# Case study: a three-helix minibinder against regulator of G-protein signaling 8-like

The target is regulator of G-protein signaling 8-like, from Orectolobiformes.

Target sequence: MCRGLAALPSTCIERPSAEDTLQGGQLFEKLLANKHGVAAFRAFLCSEFSEENIDFWLACEDYKNTKTSSKLMLKAQKIYDDFVKVQAPKEVNLDSLTRVIVTRNLTNPNNSCFQVAQERTYSLMEKDSFPRFLKSNLFFDLLKYI

Starting binder sequence: DDEDDEDEEKEERKERFEFYVIMLEMVGVRLLEKEDGDEEEALEFIDEFFESILEAFIELLAEEDEDEEFEEEIEELKNMKEEFKEELREARQ

Co-folded model of the target and the binder:
Amino acid sequence: MCRGLAALPSTCIERPSAEDTLQGGQLFEKLLANKHGVAAFRAFLCSEFSEENIDFWLACEDYKNTKTSSKLMLKAQKIYDDFVKVQAPKEVNLDSLTRVIVTRNLTNPNNSCFQVAQERTYSLMEKDSFPRFLKSNLFFDLLKYI
Amino acid sequence: DDEDDEDEEKEERKERFEFYVIMLEMVGVRLLEKEDGDEEEALEFIDEFFESILEAFIELLAEEDEDEEFEEEIEELKNMKEEFKEELREARQ
Repeated sequence: MCRGLAALPSTCIERPSAEDTLQGGQLFEKLLANKHGVAAFRAFLCSEFSEENIDFWLACEDYKNTKTSSKLMLKAQKIYDDFVKVQAPKEVNLDSLTRVIVTRNLTNPNNSCFQVAQERTYSLMEKDSFPRFLKSNLFFDLLKYI
Repeated sequence: DDEDDEDEEKEERKERFEFYVIMLEMVGVRLLEKEDGDEEEALEFIDEFFESILEAFIELLAEEDEDEEFEEEIEELKNMKEEFKEELREARQ
């Protein structure tokens, strides 16, 4: 069968089942890779007072792409101060082991400094917040006002 | 450079189209979950959502040259809608 338009997403090629979409995590990954998807999901997290999770995840993405070692140190300290230290203004909920790992990585930060914390925050959003987003009035309202 | 401006416009259009496809997939996931849902209501919702997506997509493409072709994109969205409706019927059987 011929493919449709060249710009078609891969999901148009293989009709994803609900199980593949939910269990594979492809849909949440696609949502966060799209700037409109991030904005919509962030708005939902704001309604639940948990937008620090997506803000932390995004800051970690930017951190990973930082090429200059002097900028790495500055960004690492800012991410720690804003999101990780106890009573940070946008403190994310990390277990004590993960917090220790991040704190130790700050001694000599590299591009993977926040990887464990970022992965746990991503997993929390995917398994907890994202299913609620799909059932939310906010998502339903977005469908009406496209 | 003119090529950079055109590439940015194409990337914005692609990102917008991908967002609409993502939204359609999210609707599909919600409707395919094993819940006590009315199939007829779910099918009607898919039709209403598709019309909203189609209208938004046509408006986005209207910002392009008048020579742009919309028919292939519209047909793909229609095909995706029918595939989702068929999957819903099969899952509820």

Every structure and every verdict on binding in this text was computed; none was measured in an experiment.

## E12F

The first variant carried a single replacement, E12F, near the start of the binder's first helix. Per the model, binding after E12F, relative to the starting design, moved downward. The reference was therefore unchanged.

In the reference, the negatively charged E12 formed a salt bridge with the target's K35. In the variant, F12 lay against K35 and H36 instead, and the binder's pose shifted. A likely reason is the lost charge pairing: phenylalanine can rest against a lysine, but it has no negative charge to offer it.

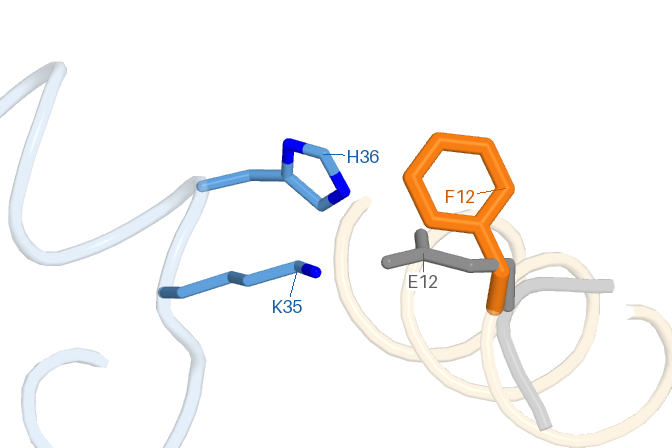
Close-up of E12F, with the old binder laid onto the new pose, the old side chain in gray, the new one in orange and the target's K35 and H36 in blue. These views use one predicted model apiece and draw its polar contacts as dashes; only those that persist from model to model count as bonds in the text.

## E35I, F45Y and E83S

This variant combined three replacements: E35I in a loop, F45Y on the second helix and E83S on the third. Here is what the set did to the binder: it left predicted affinity about unchanged. None of the three was carried forward.

E35 had only a marginal contact with the target's K135, and I35 had no steady one. F45 had packed against L143, whereas Y45 made only slight contact with F140. Position 83 touched nothing before or after. The pose shifted, and contacts appeared elsewhere: the binder's L32 met P16, E33 formed a salt bridge with K135, and F49 reached K144. These gains may have offset the weaker contact at position 45, but a combined variant cannot show what each replacement did.

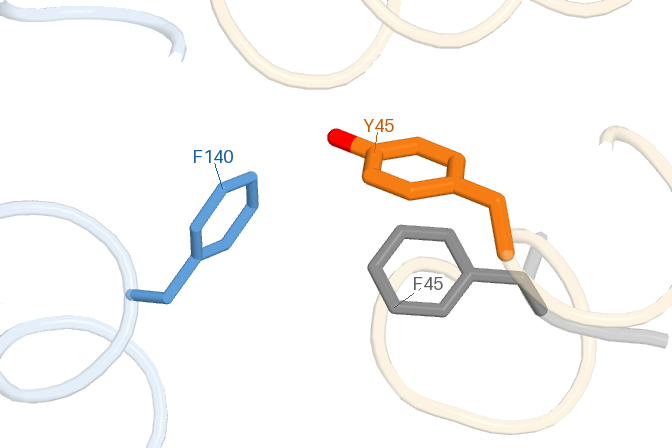
Close-up of F45Y, with the old binder laid onto the new pose and the target's F140 drawn.

## V27L

V27L lengthened a greasy side chain on the first helix. Predicted affinity of the binder for the target following V27L, with the reference as the yardstick, was maintained, and the reference kept its valine.

V27 had packed against the target's F139 and L143; L27 kept L143 but lost F139. The pose shifted, and the binder's V29 gained a contact with L134. Valine and leucine are both hydrophobic and differ little in size, so a near-even exchange of contacts is a plausible reading of the result.

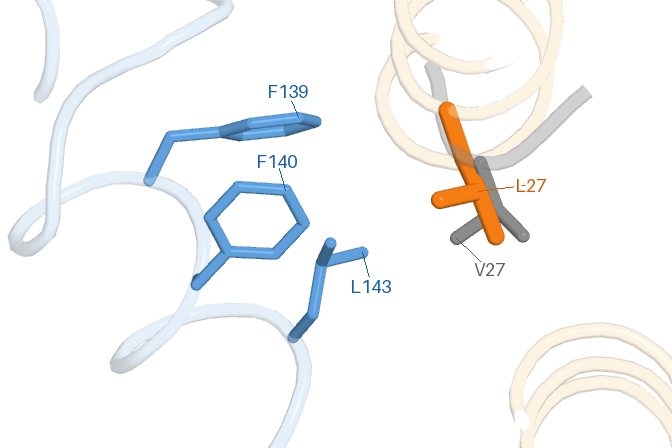
Close-up of V27L, with the old binder laid onto the new pose and the target's F139, F140 and L143 drawn.

## L60D, E64V and E87K

Three replacements came together here: L60D on the second helix, E64V in a loop and E87K on the third helix. Looking at the set, the predicted binding verdict was favorable. All three were carried into a new reference.

Positions 60 and 64 had no steady target contact before or after. E87 had none either, but the side chain of K87 formed a hydrogen bond to the backbone of the target's T21 and packed against L22. After a shift in pose, the binder's L32 and F84 also met L22. The new contacts around T21 and L22 may have helped, with K87 an obvious candidate, yet no variant tested E87K alone, so the credit stays with the group.

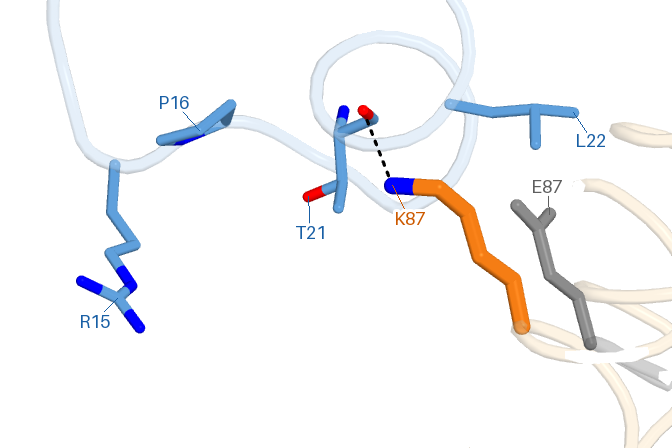
Close-up of E87K, with the target's R15, P16, T21 and L22 drawn.

## E18Q

E18Q exchanged a charged side chain on the first helix for a neutral one of nearly the same size. E18Q against the reference: stronger, by prediction. Q18 joined the reference.

The contacts do not account for this. E18 had only grazed the target's N34, and Q18 did the same, with no other recorded change at the interface. Glutamine removes a negative charge while remaining polar, but whether that caused the improvement is left open.

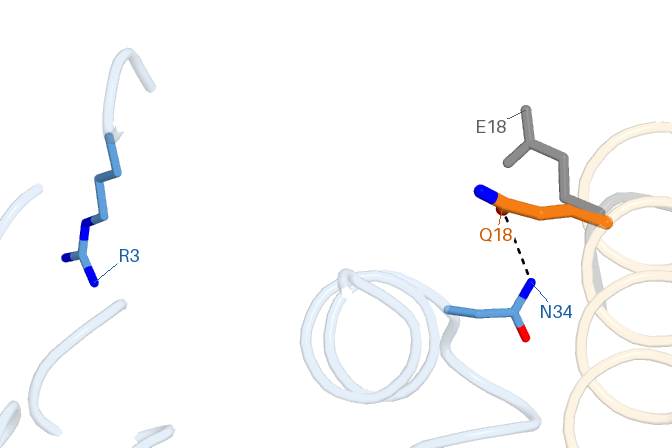
Close-up of E18Q, with the target's R3 and N34 drawn.

## F49Y

F49Y added a hydroxyl group to an aromatic ring on the second helix. Per the model, binding moved downward relative to the reference, which kept F49.

F49 had packed against the target's F140, while Y49 had no steady contact. The pose shifted too. The binder's R30 lost a hydrogen bond to the backbone of S136, F45 lost F140, and F84 lost L22; V27 gained L143. The added polarity may have suited this greasy neighborhood poorly, though so many contacts changed that the hydroxyl cannot be held solely responsible.

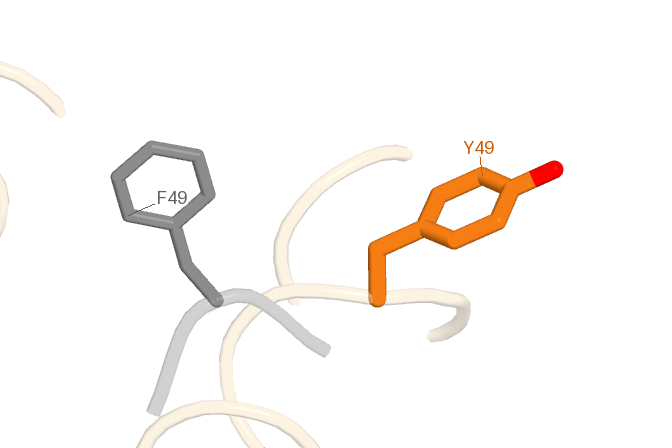
Close-up of F49Y, with the old binder laid onto the new pose and no target residue close enough to be drawn.

## E25Q

E25Q neutralized another acidic residue on the first helix. Here is what it did to the binder: it kept predicted affinity about where it was. The reference retained E25.

E25 had done two things, packing against the target's L27 and forming a salt bridge with K30. Q25 kept the first contact and lost the second, since it carries no charge. The flat result suggests that this salt bridge added little to the prediction as long as the contact with L27 remained.

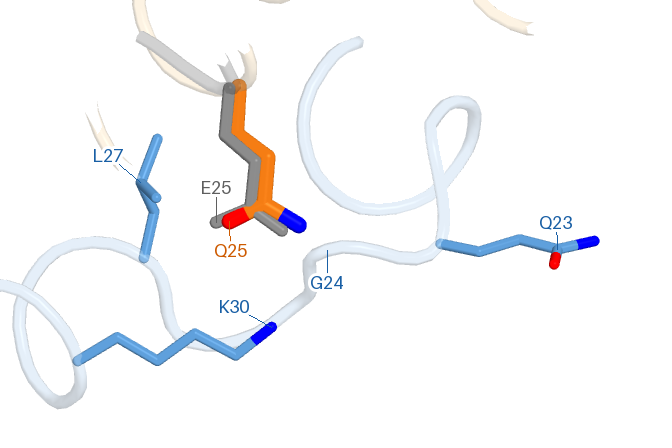
Close-up of E25Q, with the target's Q23, G24, L27 and K30 drawn.

## R16K

R16K swapped one positively charged side chain on the first helix for another. Predicted affinity following R16K, compared with the reference, decreased, so R16 stayed.

Both R16 and K16 packed against the target's H36, so the contact at the position itself offers no explanation. Elsewhere, the binder's R30 lost its hydrogen bond to the backbone of S136, which may have contributed. Keeping the charge was evidently not enough to keep the prediction: arginine and lysine differ in size and shape.

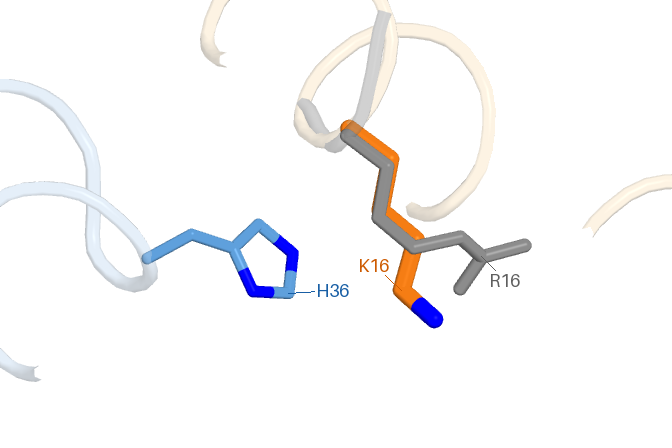
Close-up of R16K, with the old binder laid onto the new pose and the target's H36 drawn.

## A56L

A56L put a larger hydrophobic side chain on the second helix. Looking at A56L, the predicted binding verdict was neutral, and the alanine was kept.

A56 had no steady target contact in the reference, whereas L56 packed against I146. The chemistry matched, greasy against greasy, but the extra contact brought no predicted benefit. A new contact is a reason to test a replacement, not proof that it helps.

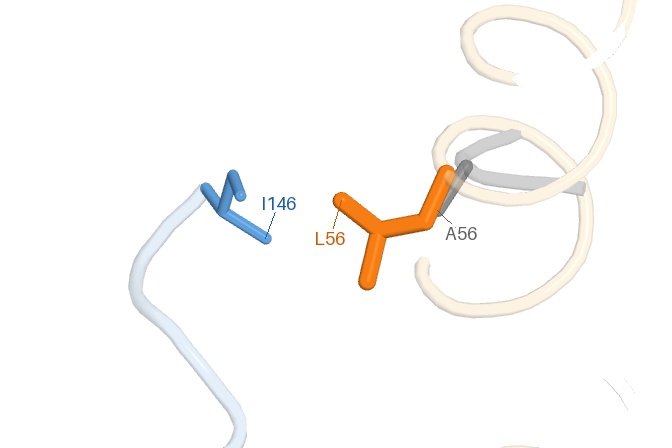
Close-up of A56L, with the target's I146 drawn.

## E83F

E83F replaced an acidic residue on the third helix with an aromatic one. E83F against the reference: stronger, by prediction. F83 became part of the reference.

E83 had made no steady contact with the target, while F83 packed against L22. This replacement came alone, so the gain belongs to it. The likely reason is simple: a large hydrophobic ring can cover a leucine in a way that a charged side chain does not.

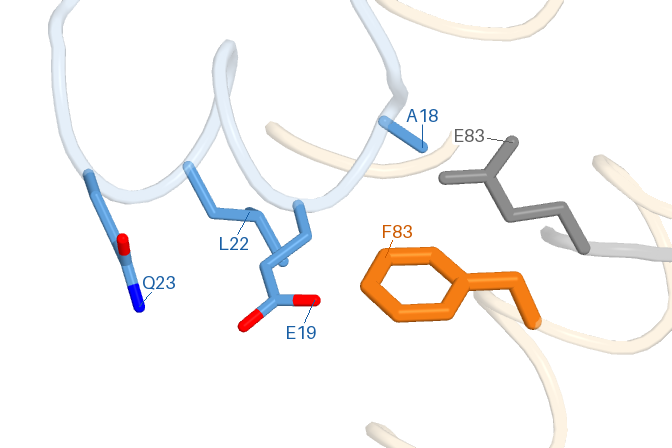
Close-up of E83F, with the target's A18, E19, L22 and Q23 drawn.

## S52K

S52K introduced a long, positively charged side chain on the second helix. Per the model, binding moved neither up nor down to any clear degree, and S52 remained in the reference.

S52 had barely met the target's L143; K52 packed against I146. With a shift in pose, the binder's E15 gained H36, M23 gained I146, and R30 formed a hydrogen bond to the backbone of L134. In exchange, R16 and F19 lost I146, and Y20 lost L143. The gains and losses appear to have roughly balanced.

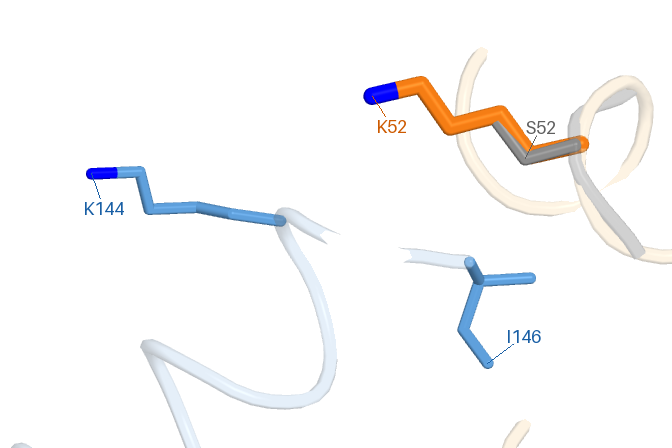
Close-up of S52K, with the old binder laid onto the new pose and the target's K144 and I146 drawn.

## Q18K, F83K and F84Y

This variant combined Q18K on the first helix with F83K and F84Y on the third. Here is what the set did to the binder: it lowered predicted affinity by a large margin. The reference kept Q18, F83 and F84.

K18, like Q18, only grazed the target's N34. F83 had packed against L22, whereas the side chain of K83 made a hydrogen bond to that residue's backbone. Y84 still packed against L22. Exchanging a greasy ring for a charged chain beside a leucine may have hurt, but the three replacements were not separated. Contacts gained by the binder's E15, M23 and K87 did not rescue the prediction.

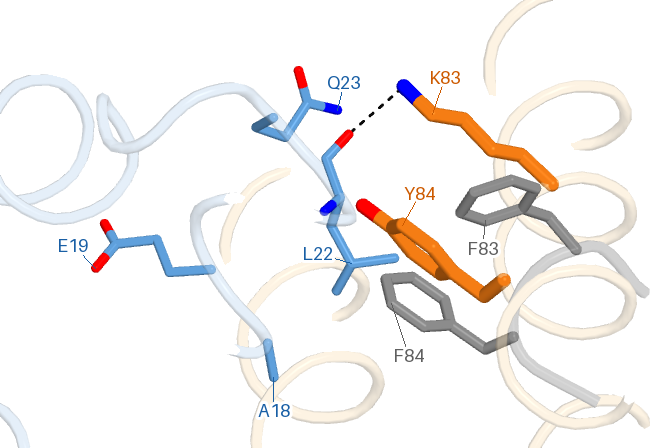
Close-up of F83K and F84Y, with the target's A18, E19, L22 and Q23 drawn.

## M23L

M23L exchanged one hydrophobic side chain for another on the first helix. Predicted affinity following M23L, with the reference as the yardstick, decreased, and M23 was kept.

M23 had packed against the target's L142 and L143; L23 met I146 instead. The binder's V27 and F49 gained L143, while R16 and F19 lost I146 and Y20 lost L143. Those last three losses also occurred with S52K, at no predicted cost, so they are a poor explanation here. The different shape of leucine may matter, but the contacts do not settle it.

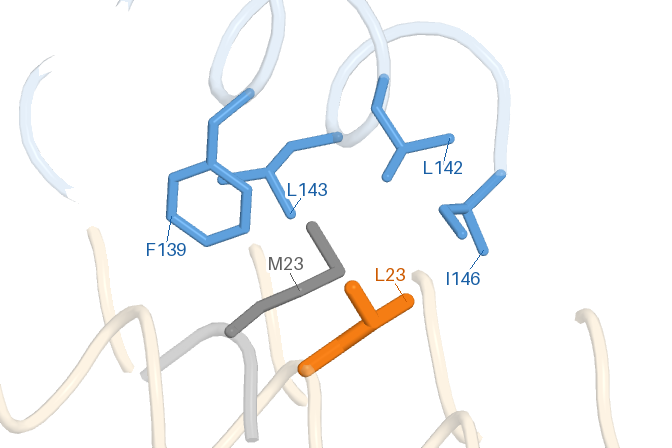
Close-up of M23L, with the target's F139, L142, L143 and I146 drawn.

## E15A

E15A cut a side chain on the first helix back to a methyl group. Looking at E15A, the predicted binding verdict was neutral, and E15 stayed in the reference.

E15 had packed against the target's N34 and K35, its side chain hydrogen-bonded to the backbone of K35, and its own backbone hydrogen-bonded to N34. A15 kept only the last of these. Because a backbone bond does not depend on the side chain, it could survive the truncation, and the side chain's contacts seem to have counted for little in the prediction.

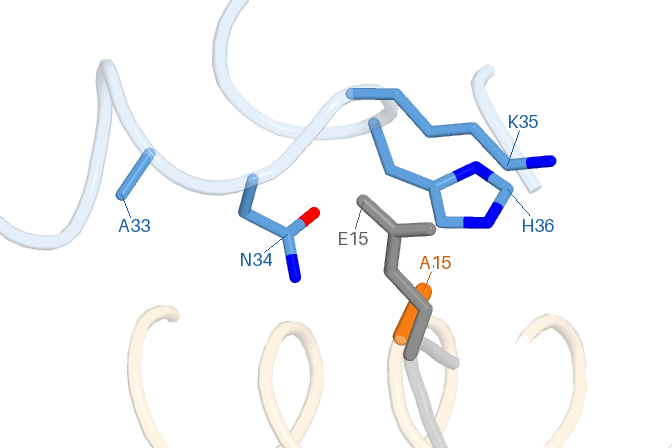
Close-up of E15A, with the target's A33, N34, K35 and H36 drawn.

## F19M, I22L and L32R

Three first-helix replacements were made together: F19M, I22L and L32R. The set against the reference: far weaker, by prediction. None was adopted.

F19 had packed against the target's N34, H36, G37 and I146; M19 kept H36 and G37 and met F139 and L143. I22 had packed against K30, L31 and N34; L22 lost N34 but added L27 and F139. R32 hydrogen-bonded to the backbone of L22 and Q23 on the target, where L32 had only a slight contact. The pose shifted, and E15 lost its side-chain contacts with N34 and K35. Loss of the aromatic ring at position 19 may have contributed, but the replacements cannot be ranked.

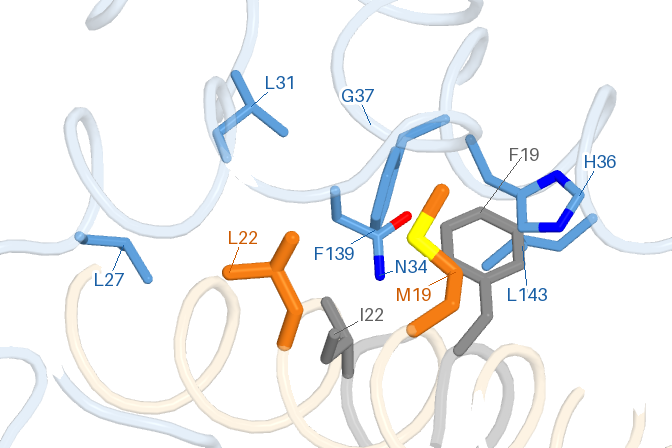
Close-up of F19M and I22L, with the target's L27, L31, N34, H36, G37, F139 and L143 drawn.

## E86R

E86R reversed a charge on the third helix. Per the model, binding stayed about level with the reference, which kept E86.

Neither E86 nor R86 had a steady target contact. The neighboring K87 gained packing against the target's L22, without a predicted benefit. With position 86 itself away from the target, a flat result is unsurprising.

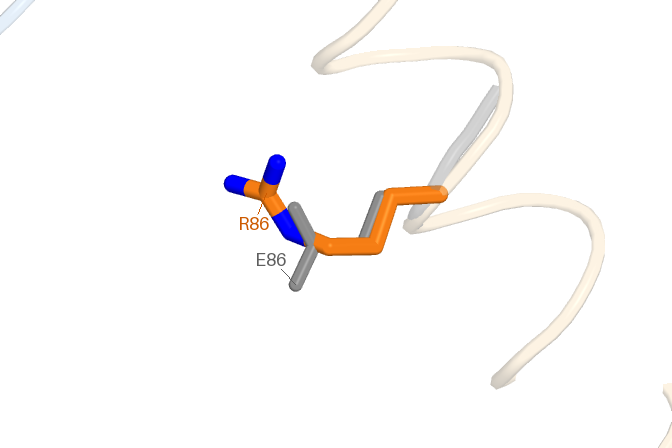
Close-up of E86R, with no target residue close enough to be drawn.

## D47N

D47N removed a negative charge on the second helix. Here is what it did to the binder: it lowered predicted affinity by a large margin. D47 stayed.

Neither D47 nor N47 touched the target steadily. The pose shifted, and the binder's R16 lost I146 while Y20 lost L143. The same two contacts vanished with S52K, which held level, so they do not explain so large a drop. The cause remains unclear.

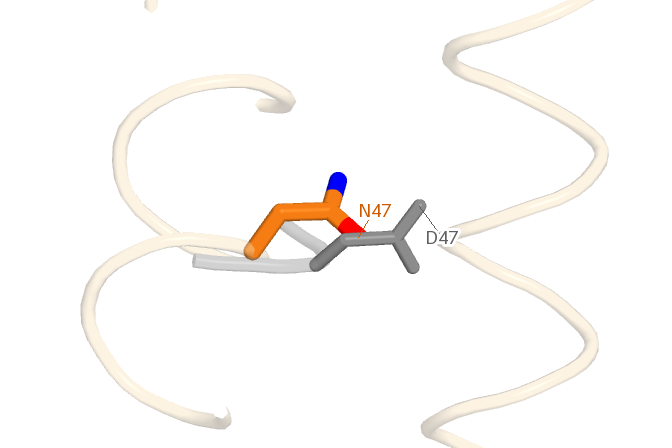
Close-up of D47N, with the old binder laid onto the new pose and no target residue close enough to be drawn.

## The final design

The overall best design was the last reference: the starting binder with L60D, E64V, E87K, E18Q and E83F. It was predicted to bind far better than the start.

Final binder sequence: DDEDDEDEEKEERKERFQFYVIMLEMVGVRLLEKEDGDEEEALEFIDEFFESILEAFIEDLAEVDEDEEFEEEIEELKNMKEFFKEKLREARQ

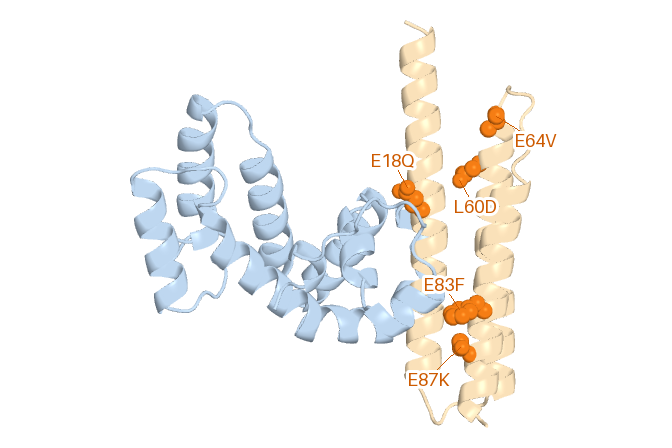
The whole final complex, with the target in pale blue, the binder in pale orange and the side chains that differ from the start shown as orange spheres.

## What this target wants from a binder

The predictions favor a first helix that carries most of the interface. Its greasy residues, F19, Y20, I22, M23, M26 and V27, lie against a largely hydrophobic surface that includes the target's L27, L31, F139, L142, L143 and I146. M23 should stay methionine, while V27 tolerates leucine. F19 and I22 are best kept, though the evidence against changing them comes from a combined variant. Y20 and M26 were never varied, so their importance is inferred from contacts alone.

At the edge of this surface, charge needs individual attention. An acid at position 12 suits K35, and phenylalanine there is disfavored. The acids at 15 and 25 look replaceable, by alanine and glutamine respectively. Arginine is preferred to lysine at 16, and neutral glutamine to glutamate at 18, for reasons the contacts do not reveal.

On the second helix, F49 is favored over tyrosine. Filling positions 52 or 56 with larger side chains adds contact with I146 but no expected gain. D47 should be left alone even though it does not touch the target.

The third helix offers a second site, around the target's L22. An aromatic residue at 83 is the clearest single improvement there, and F84 packs beside it. Lysine at 83 is best avoided, with the caution that it was tested only alongside other changes. K87 belongs to a favorable group, but its contacts came and went, and none was listed in the final design. The broader lesson is to match greasy side chains to greasy surface, keep the acid facing K35, and judge each new contact by its predicted effect rather than by its presence.